Notebook: a helical minibinder on a winged helix-turn-helix domain

The target is a winged helix-turn-helix domain-containing protein from Paenibacillus macerans. The chemical problem is a mixed surface. Its helices offer greasy side chains (I14, L17, I57) beside polar ones (T18, T21) and an acid (E22). Around them lie the strand residue L77 and loops that bring L5, P6, L9, L24, the ring of Y66 and A79. A binder has to bury the greasy part without stranding the polar part. The starting design is a 70-residue minibinder that covers this site mainly with its helix 1, its helix 3 and the loop just before helix 3. Structures and binding effects alike are computed by a model; none is measured.

Target sequence: MKNDLPCALSHSEILLLTRLTENLGHIVRYNELLSVLFTEISVSDLQVYISRLRKKIEENPRKPKYLISIKGIGYMLMANRK

Starting design: MSEEEELAELASAFHAELQEAIRSKEKSPEMKERLREAYRKLMEVLKGDPELAKIYEIVQGPRVEEILSQ

This is the structural model for those sequences.
Amino acid sequence: MKNDLPCALSHSEILLLTRLTENLGHIVRYNELLSVLFTEISVSDLQVYISRLRKKIEENPRKPKYLISIKGIGYMLMANRK
Amino acid sequence: MSEEEELAELASAFHAELQEAIRSKEKSPEMKERLREAYRKLMEVLKGDPELAKIYEIVQGPRVEEILSQ
Repeated sequence: MKNDLPCALSHSEILLLTRLTENLGHIVRYNELLSVLFTEISVSDLQVYISRLRKKIEENPRKPKYLISIKGIGYMLMANRK
Repeated sequence: MSEEEELAELASAFHAELQEAIRSKEKSPEMKERLREAYRKLMEVLKGDPELAKIYEIVQGPRVEEILSQ
């Protein structure tokens, strides 16, 4: 088992995952993801949050299976495609 | 319909029920049963991907339980 997900998710990470799971299998645009966070941040700052989230949910954060980047558009949470 | 299309449709149906339940002032037994059933159907398909199911249980499970406890 790579890691238990109960390694604490931050409040921001929970908010992002909540919106991503609400749209499972569909692209969530950068602006929509930014809108769920309490602080004003840029798209580049969003990448930091996504990187942290991947370290907690992906077996290999550099080759994500679940949390996928759609370059220039947003992110998508999807079922693991083997 | 592919398994991935089915999963996306079940997730959409679940989230529609959840949002209706959150909006409603009263949590009727009928609404709770629809929410419970939508979540059950989604989780049944998700069990084929245990890591994704765990993500759902962590972020969506508490929202469902909050409604059902009312």

The starting design is the first template, and each mutant is compared with the template of its moment.

1. The first mutant carries the mutation E51G, near the start of helix 3 in the binder. E51 rests against the ring of the target's Y66. E51G vs. the template: predicted to be stronger, so G51 enters the template. Glycine has no side chain and only grazes Y66, while the neighboring I55 of the binder gains contact with the target's L77. The acid was probably contributing little against an aromatic ring, and losing it may let the greasy contacts settle.

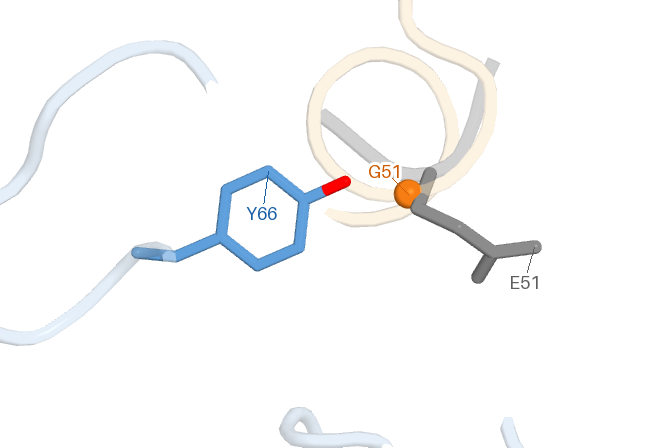
Close-up of E51G with the target's Y66; the old side chain is gray, the new one orange and the target's residue blue. Only one of the repeated predictions is pictured each time, with dashes for its possible hydrogen bonds; only those that persist from model to model count as bonds in the text.

2. This mutant combines G51N with R63Y, both in helix 3. G51 only grazes Y66; R63 lies against the target's T18 and forms a salt bridge with its E22. In terms of binding the target, G51N plus R63Y is predicted to make the binder far inferior to the template, which stays as it is. N51 leans on Y66 again, Y63 holds no steady contact with the target, and I55 loses L77. The lost salt bridge is a likely part of the cost, but this mutant cannot divide the blame between the two mutations.

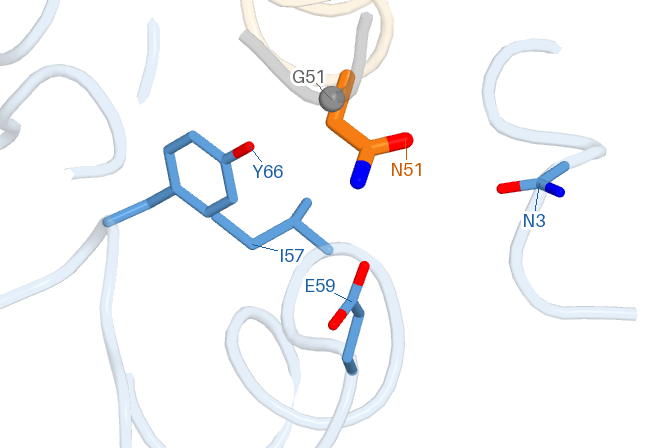
Close-up of G51N with the target's N3, I57, E59 and Y66.

3. The mutation is V59Y, in the middle of the helix 3 interface. V59 nestles among the target's L17, T18 and T21. V59Y is predicted to make binding far weaker, and the template is kept. The model cannot place Y59 with confidence, so its contacts cannot be read. Tyrosine is much bulkier than valine, and the likely reason is that this spot has no room for it.

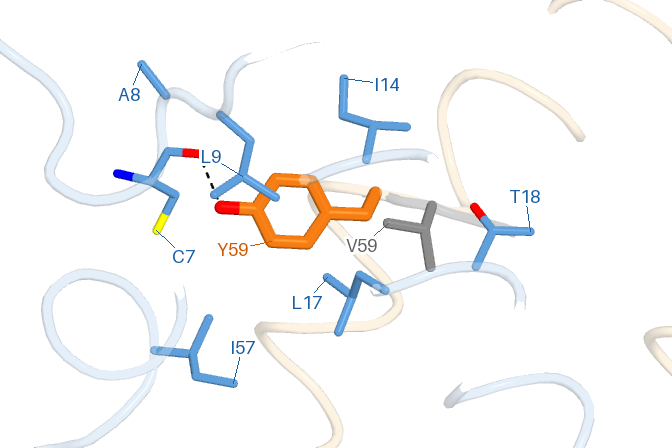
Close-up of V59Y with the target's C7, A8, L9, I14, L17, T18 and I57.

4. The mutation is D49N, in the loop just before helix 3. D49 hydrogen-bonds to Y66 and lies against its ring, and it also hydrogen-bonds to the backbone of the target's N80. D49N vs. the template: predicted to be weaker, so D49 stays. N49 keeps the hydrogen bond to the N80 backbone but loses both contacts with Y66. Asparagine is nearly the same size as aspartate but uncharged, which suggests that the negative charge matters to the pairing with Y66.

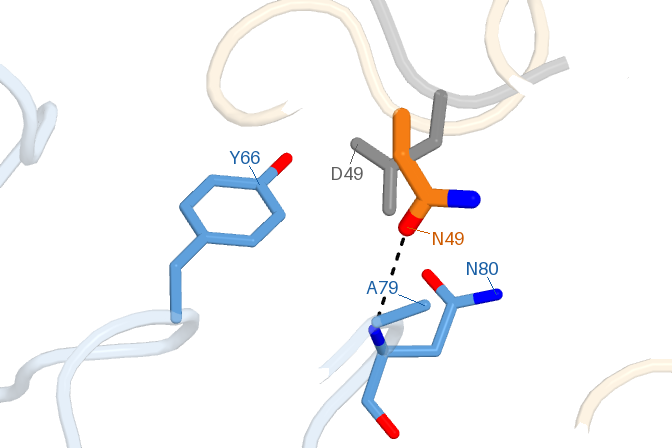
Close-up of D49N with the target's Y66, A79 and N80.

5. Here R63Y is made alone. As before, R63 touches T18 and pairs with the acid E22. In terms of binding the target, R63Y is predicted to make the binder inferior to the template, and R63 is retained. Y63 finds no steady partner on the target. Tyrosine carries no positive charge to answer E22, which probably explains the loss. The drop is smaller than for the double mutant with G51N, a hint that N51 does harm too.

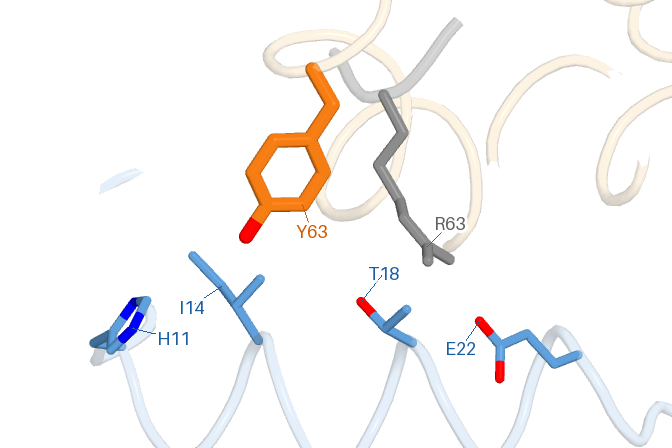
Close-up of R63Y with the target's H11, I14, T18 and E22.

6. The mutation is H15W, on helix 1. H15 hydrogen-bonds to the backbone of the target's T21 and rests against E22. H15W is predicted to make binding stronger, and W15 joins G51 in the template. The hydrogen bond to T21 disappears, while W15 still lies against E22. The contacts alone do not show a gain; the larger aromatic surface of tryptophan may more than repay the lost hydrogen bond.

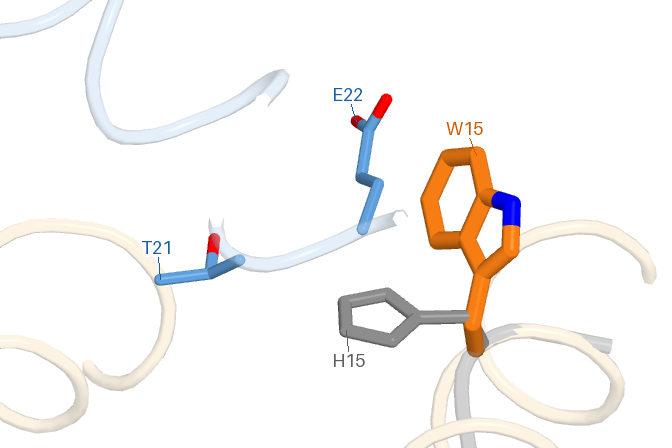
Close-up of H15W with the target's T21 and E22.

7. This mutant pairs A11L on helix 1 with Y56H on helix 3. A11 sits against the target's L24; Y56 touches T21 and L24 and hydrogen-bonds to the T21 backbone. A11L plus Y56H vs. the template: predicted to be far weaker, so neither is carried forward. Neither new side chain is placed with confidence. Leucine may be too large where alanine fits, and histidine offers a smaller ring than tyrosine, but the two effects cannot be separated.

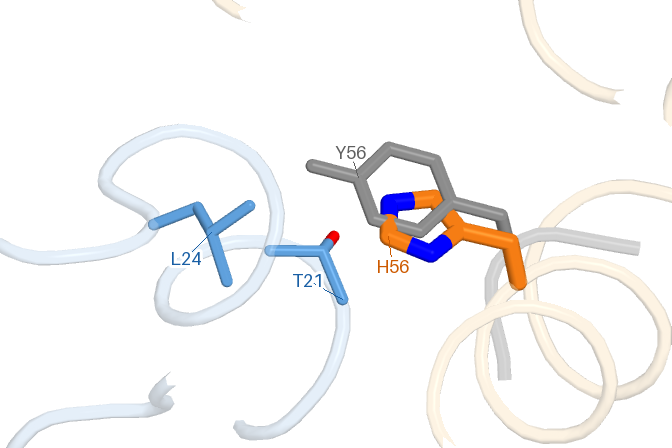
Close-up of Y56H with the target's T21 and L24.

8. The mutation is D49K, back in the loop before helix 3, where D49 hydrogen-bonds to Y66, lies against it and reaches the N80 backbone. In terms of binding the target, D49K is predicted to make the binder far inferior to the template, which keeps D49. K49 rests on A79 instead, all the old contacts of D49 are gone, and Y56 loses its touch on L24. Lysine reverses the charge, so it probably cannot replace what the acid does here.

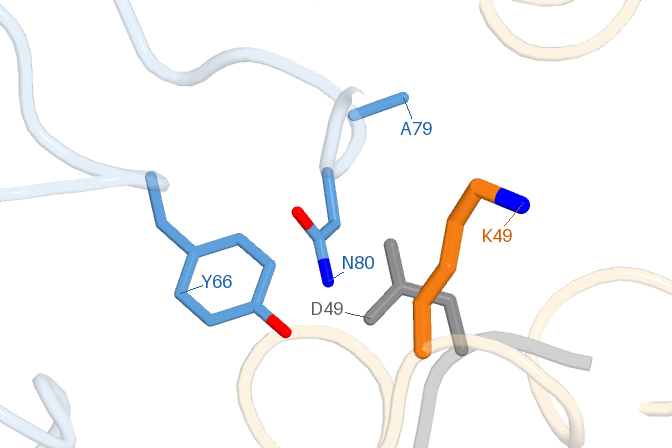
Close-up of D49K with the target's Y66, A79 and N80.

9. The mutation is K54D, on helix 3, where K54 lies against the target's P6. K54D is predicted to make binding far weaker, and the template is unchanged. D54 only skims L5, although Q60 of the binder gains a hydrogen bond to the backbone of T18. Aspartate is shorter and negatively charged, and the same target loop carries an acid, D4; repulsion between the two is a plausible reason.

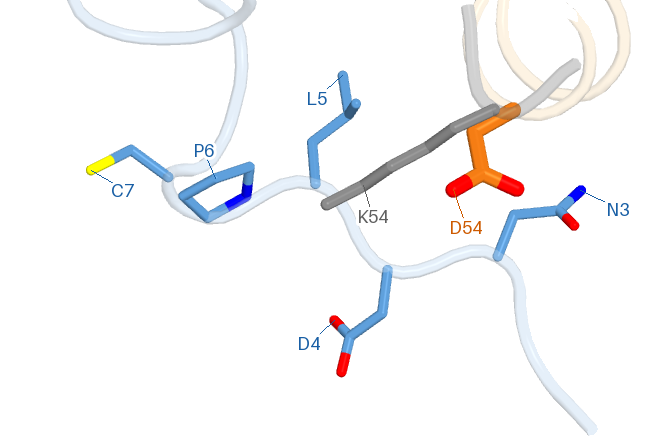
Close-up of K54D with the target's N3, D4, L5, P6 and C7.

10. The mutation is D49T, at the position that binds Y66 and the N80 backbone through its acid. D49T vs. the template: predicted to be far weaker, so D49 remains. T49 settles against A79 and R81, its links to Y66 and N80 are lost, and V59 lets go of L17. Threonine can hydrogen-bond, but it is short and uncharged, and polarity alone seems not to be enough here.

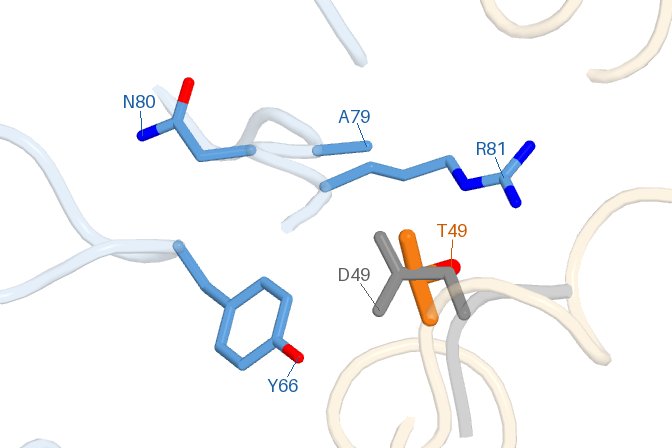
Close-up of D49T with the target's Y66, A79, N80 and R81.

11. This mutant changes two neighbors on helix 1, L7I and A8L. L7 rests against L24, and A8 just brushes the same residue. In terms of binding the target, L7I plus A8L is predicted to make the binder superior to the template, and both mutations are carried forward. I7 now lies against A79, while L8 takes over the contact with L24. The pair covers more greasy surface than before, which probably helps, though the gain cannot be assigned to either one.

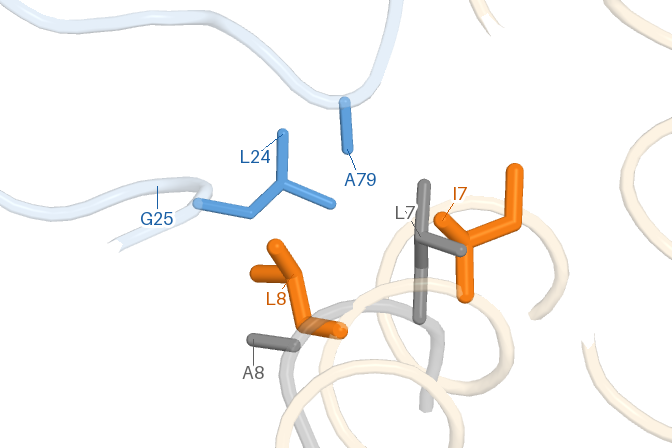
Close-up of L7I and A8L with the target's L24, G25 and A79.

12. This mutant combines I58V and V59T on helix 3. I58 touches L5 and L9; V59 fits among I14, L17, T18 and T21. I58V plus V59T is predicted to make binding no different, and the template is kept. V58 touches L5 and P6, and T59 keeps L17 and T18. Elsewhere, A11 loses L24, L52 loses L77, and Q60 trades its hydrogen bond with T21 for simple contact. Both new side chains are close in size to the old ones, which may be why the pair is tolerated.

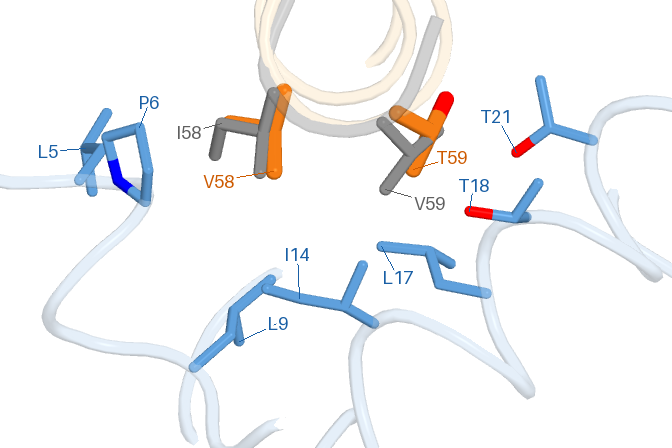
Close-up of V59T and I58V with the target's L5, P6, L9, I14, L17, T18 and T21.

13. The mutation is K54I, at the helix 3 position that touches P6. K54I vs. the template: predicted to be equivalent, so K54 stays by default. I54 shifts its contact to L5. A greasy side chain suits a greasy neighbor, and the positive charge of lysine seems not to be essential.

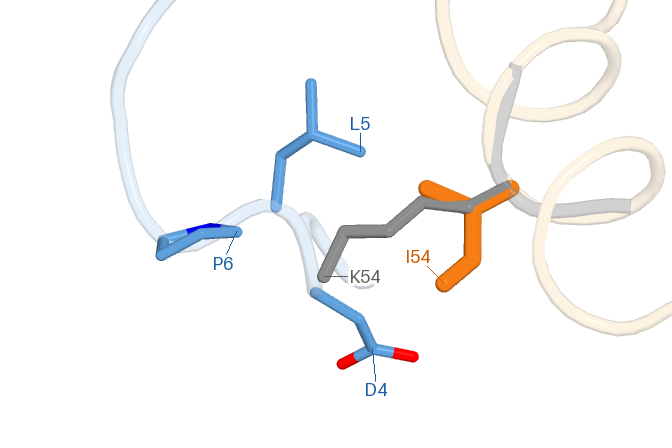
Close-up of K54I with the target's D4, L5 and P6.

14. The mutation is W15F, on helix 1, where W15 lies against E22. In terms of binding the target, W15F is predicted to make the binder inferior to the template, which keeps W15. F15 still touches E22, so the listed contacts do not explain the drop. The smaller ring of phenylalanine, which covers less surface, is a likely reason.

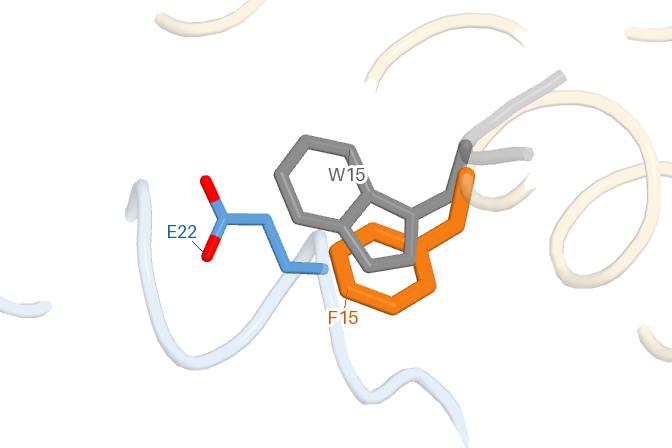
Close-up of W15F with the target's E22.

15. The mutation is L8V, on helix 1, where L8 rests against L24. L8V is predicted to make binding no different, and L8 stays in the template. V8 makes only slight contact with L24, G25 and H26. Valine is smaller but still greasy, which appears to be sufficient at this position.

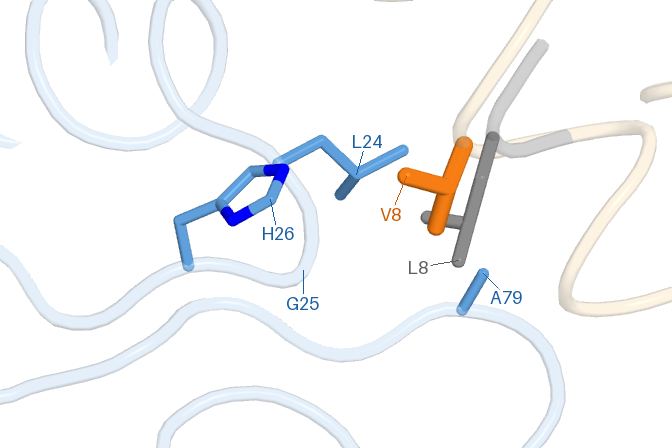
Close-up of L8V with the target's L24, G25, H26 and A79.

16. This mutant combines E4H, near the start of helix 1, with L52E on helix 3. E4 merely grazes A79, whereas L52 is buried among L24, Y66, L77 and A79. E4H plus L52E vs. the template: predicted to be far weaker, so neither is kept. Neither new side chain has a trustworthy position. Placing a charge in a greasy pocket is the likelier fault, but the mutant does not isolate it.

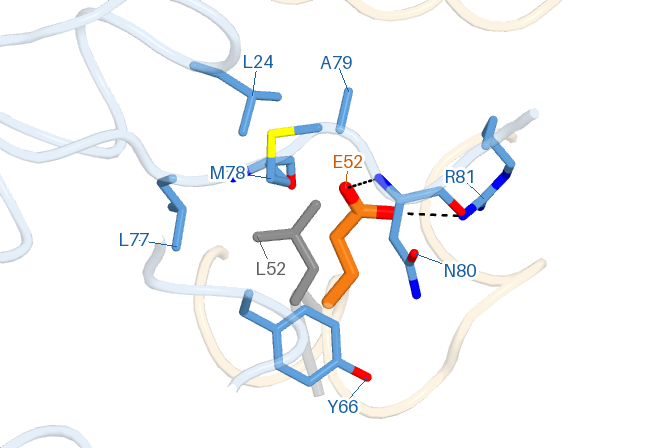
Close-up of L52E with the target's L24, Y66, L77, M78, A79, N80 and R81.

17. The mutation is V59M, where V59 touches I14, L17, T18 and T21. In terms of binding the target, V59M is predicted to make the binder far inferior to the template, which keeps V59. M59 holds L17, T18 and T21 but loses I14. Methionine is greasy too, so its greater length is the probable problem.

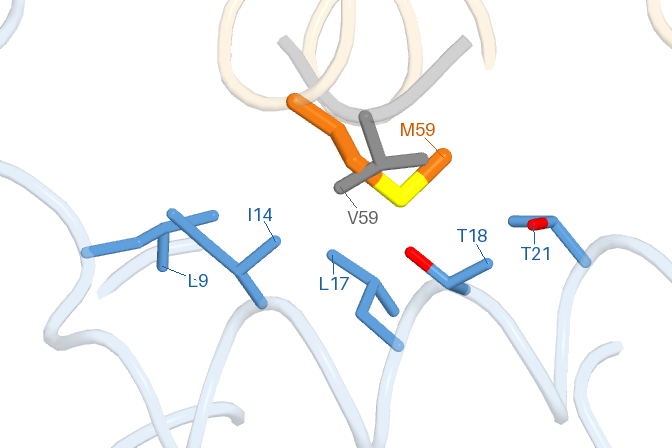
Close-up of V59M with the target's L9, I14, L17, T18 and T21.

18. The mutation is L52H, where L52 sits among L24, Y66, L77 and A79. L52H is predicted to make binding far weaker, and L52 stays. The model gives H52 no reliable position. Histidine is polar, a poor match for such greasy surroundings, and here the mutation stands alone.

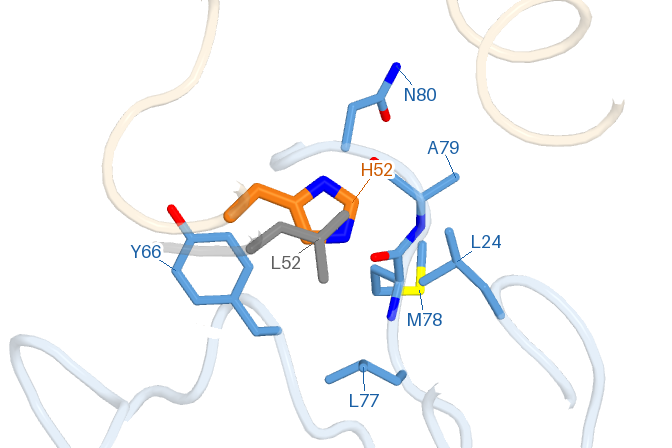
Close-up of L52H with the target's L24, Y66, L77, M78, A79 and N80.

The best design overall is the mutant that added L7I and A8L to E51G and H15W. Its predicted binding is far stronger than that of the starting design.

Final design: MSEEEEILELASAFWAELQEAIRSKEKSPEMKERLREAYRKLMEVLKGDPGLAKIYEIVQGPRVEEILSQ

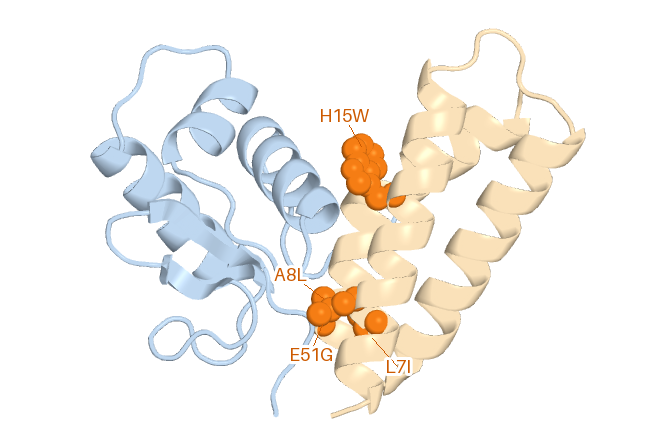
The whole final complex, with the target pale blue, the binder pale orange and the side chains that differ from the start shown as orange spheres.

What this target wants, as far as the predictions go, is a greasy core framed by a few exact polar contacts. Helix 3 carries most of it. Position 52 favors leucine, to fill the pocket of L24, Y66, L77 and A79; histidine fails there, and glutamate fails in a pair. Position 59 favors a compact side chain: valine is best supported, threonine is tolerated alongside I58V, and tyrosine and methionine cost a great deal. Position 63 favors arginine, to meet E22. Position 54 accepts lysine or isoleucine but not aspartate. Position 51 favors glycine over glutamate, with asparagine doubtful because it was tried only beside R63Y.

In the loop before helix 3, position 49 favors aspartate, facing Y66; asparagine is weaker, and lysine and threonine are much weaker. On helix 1, position 15 favors a large aromatic, with tryptophan ahead of both histidine and phenylalanine. Positions 7 and 8 do well as isoleucine with leucine, and valine serves equally at 8, though the share of each is unresolved. A11 and Y56 are best left alone, since changing them together is costly and neither was tested singly. The predictions advise against bulk at 59, polar groups at 52, and any loss of the acid at 49 or the base at 63.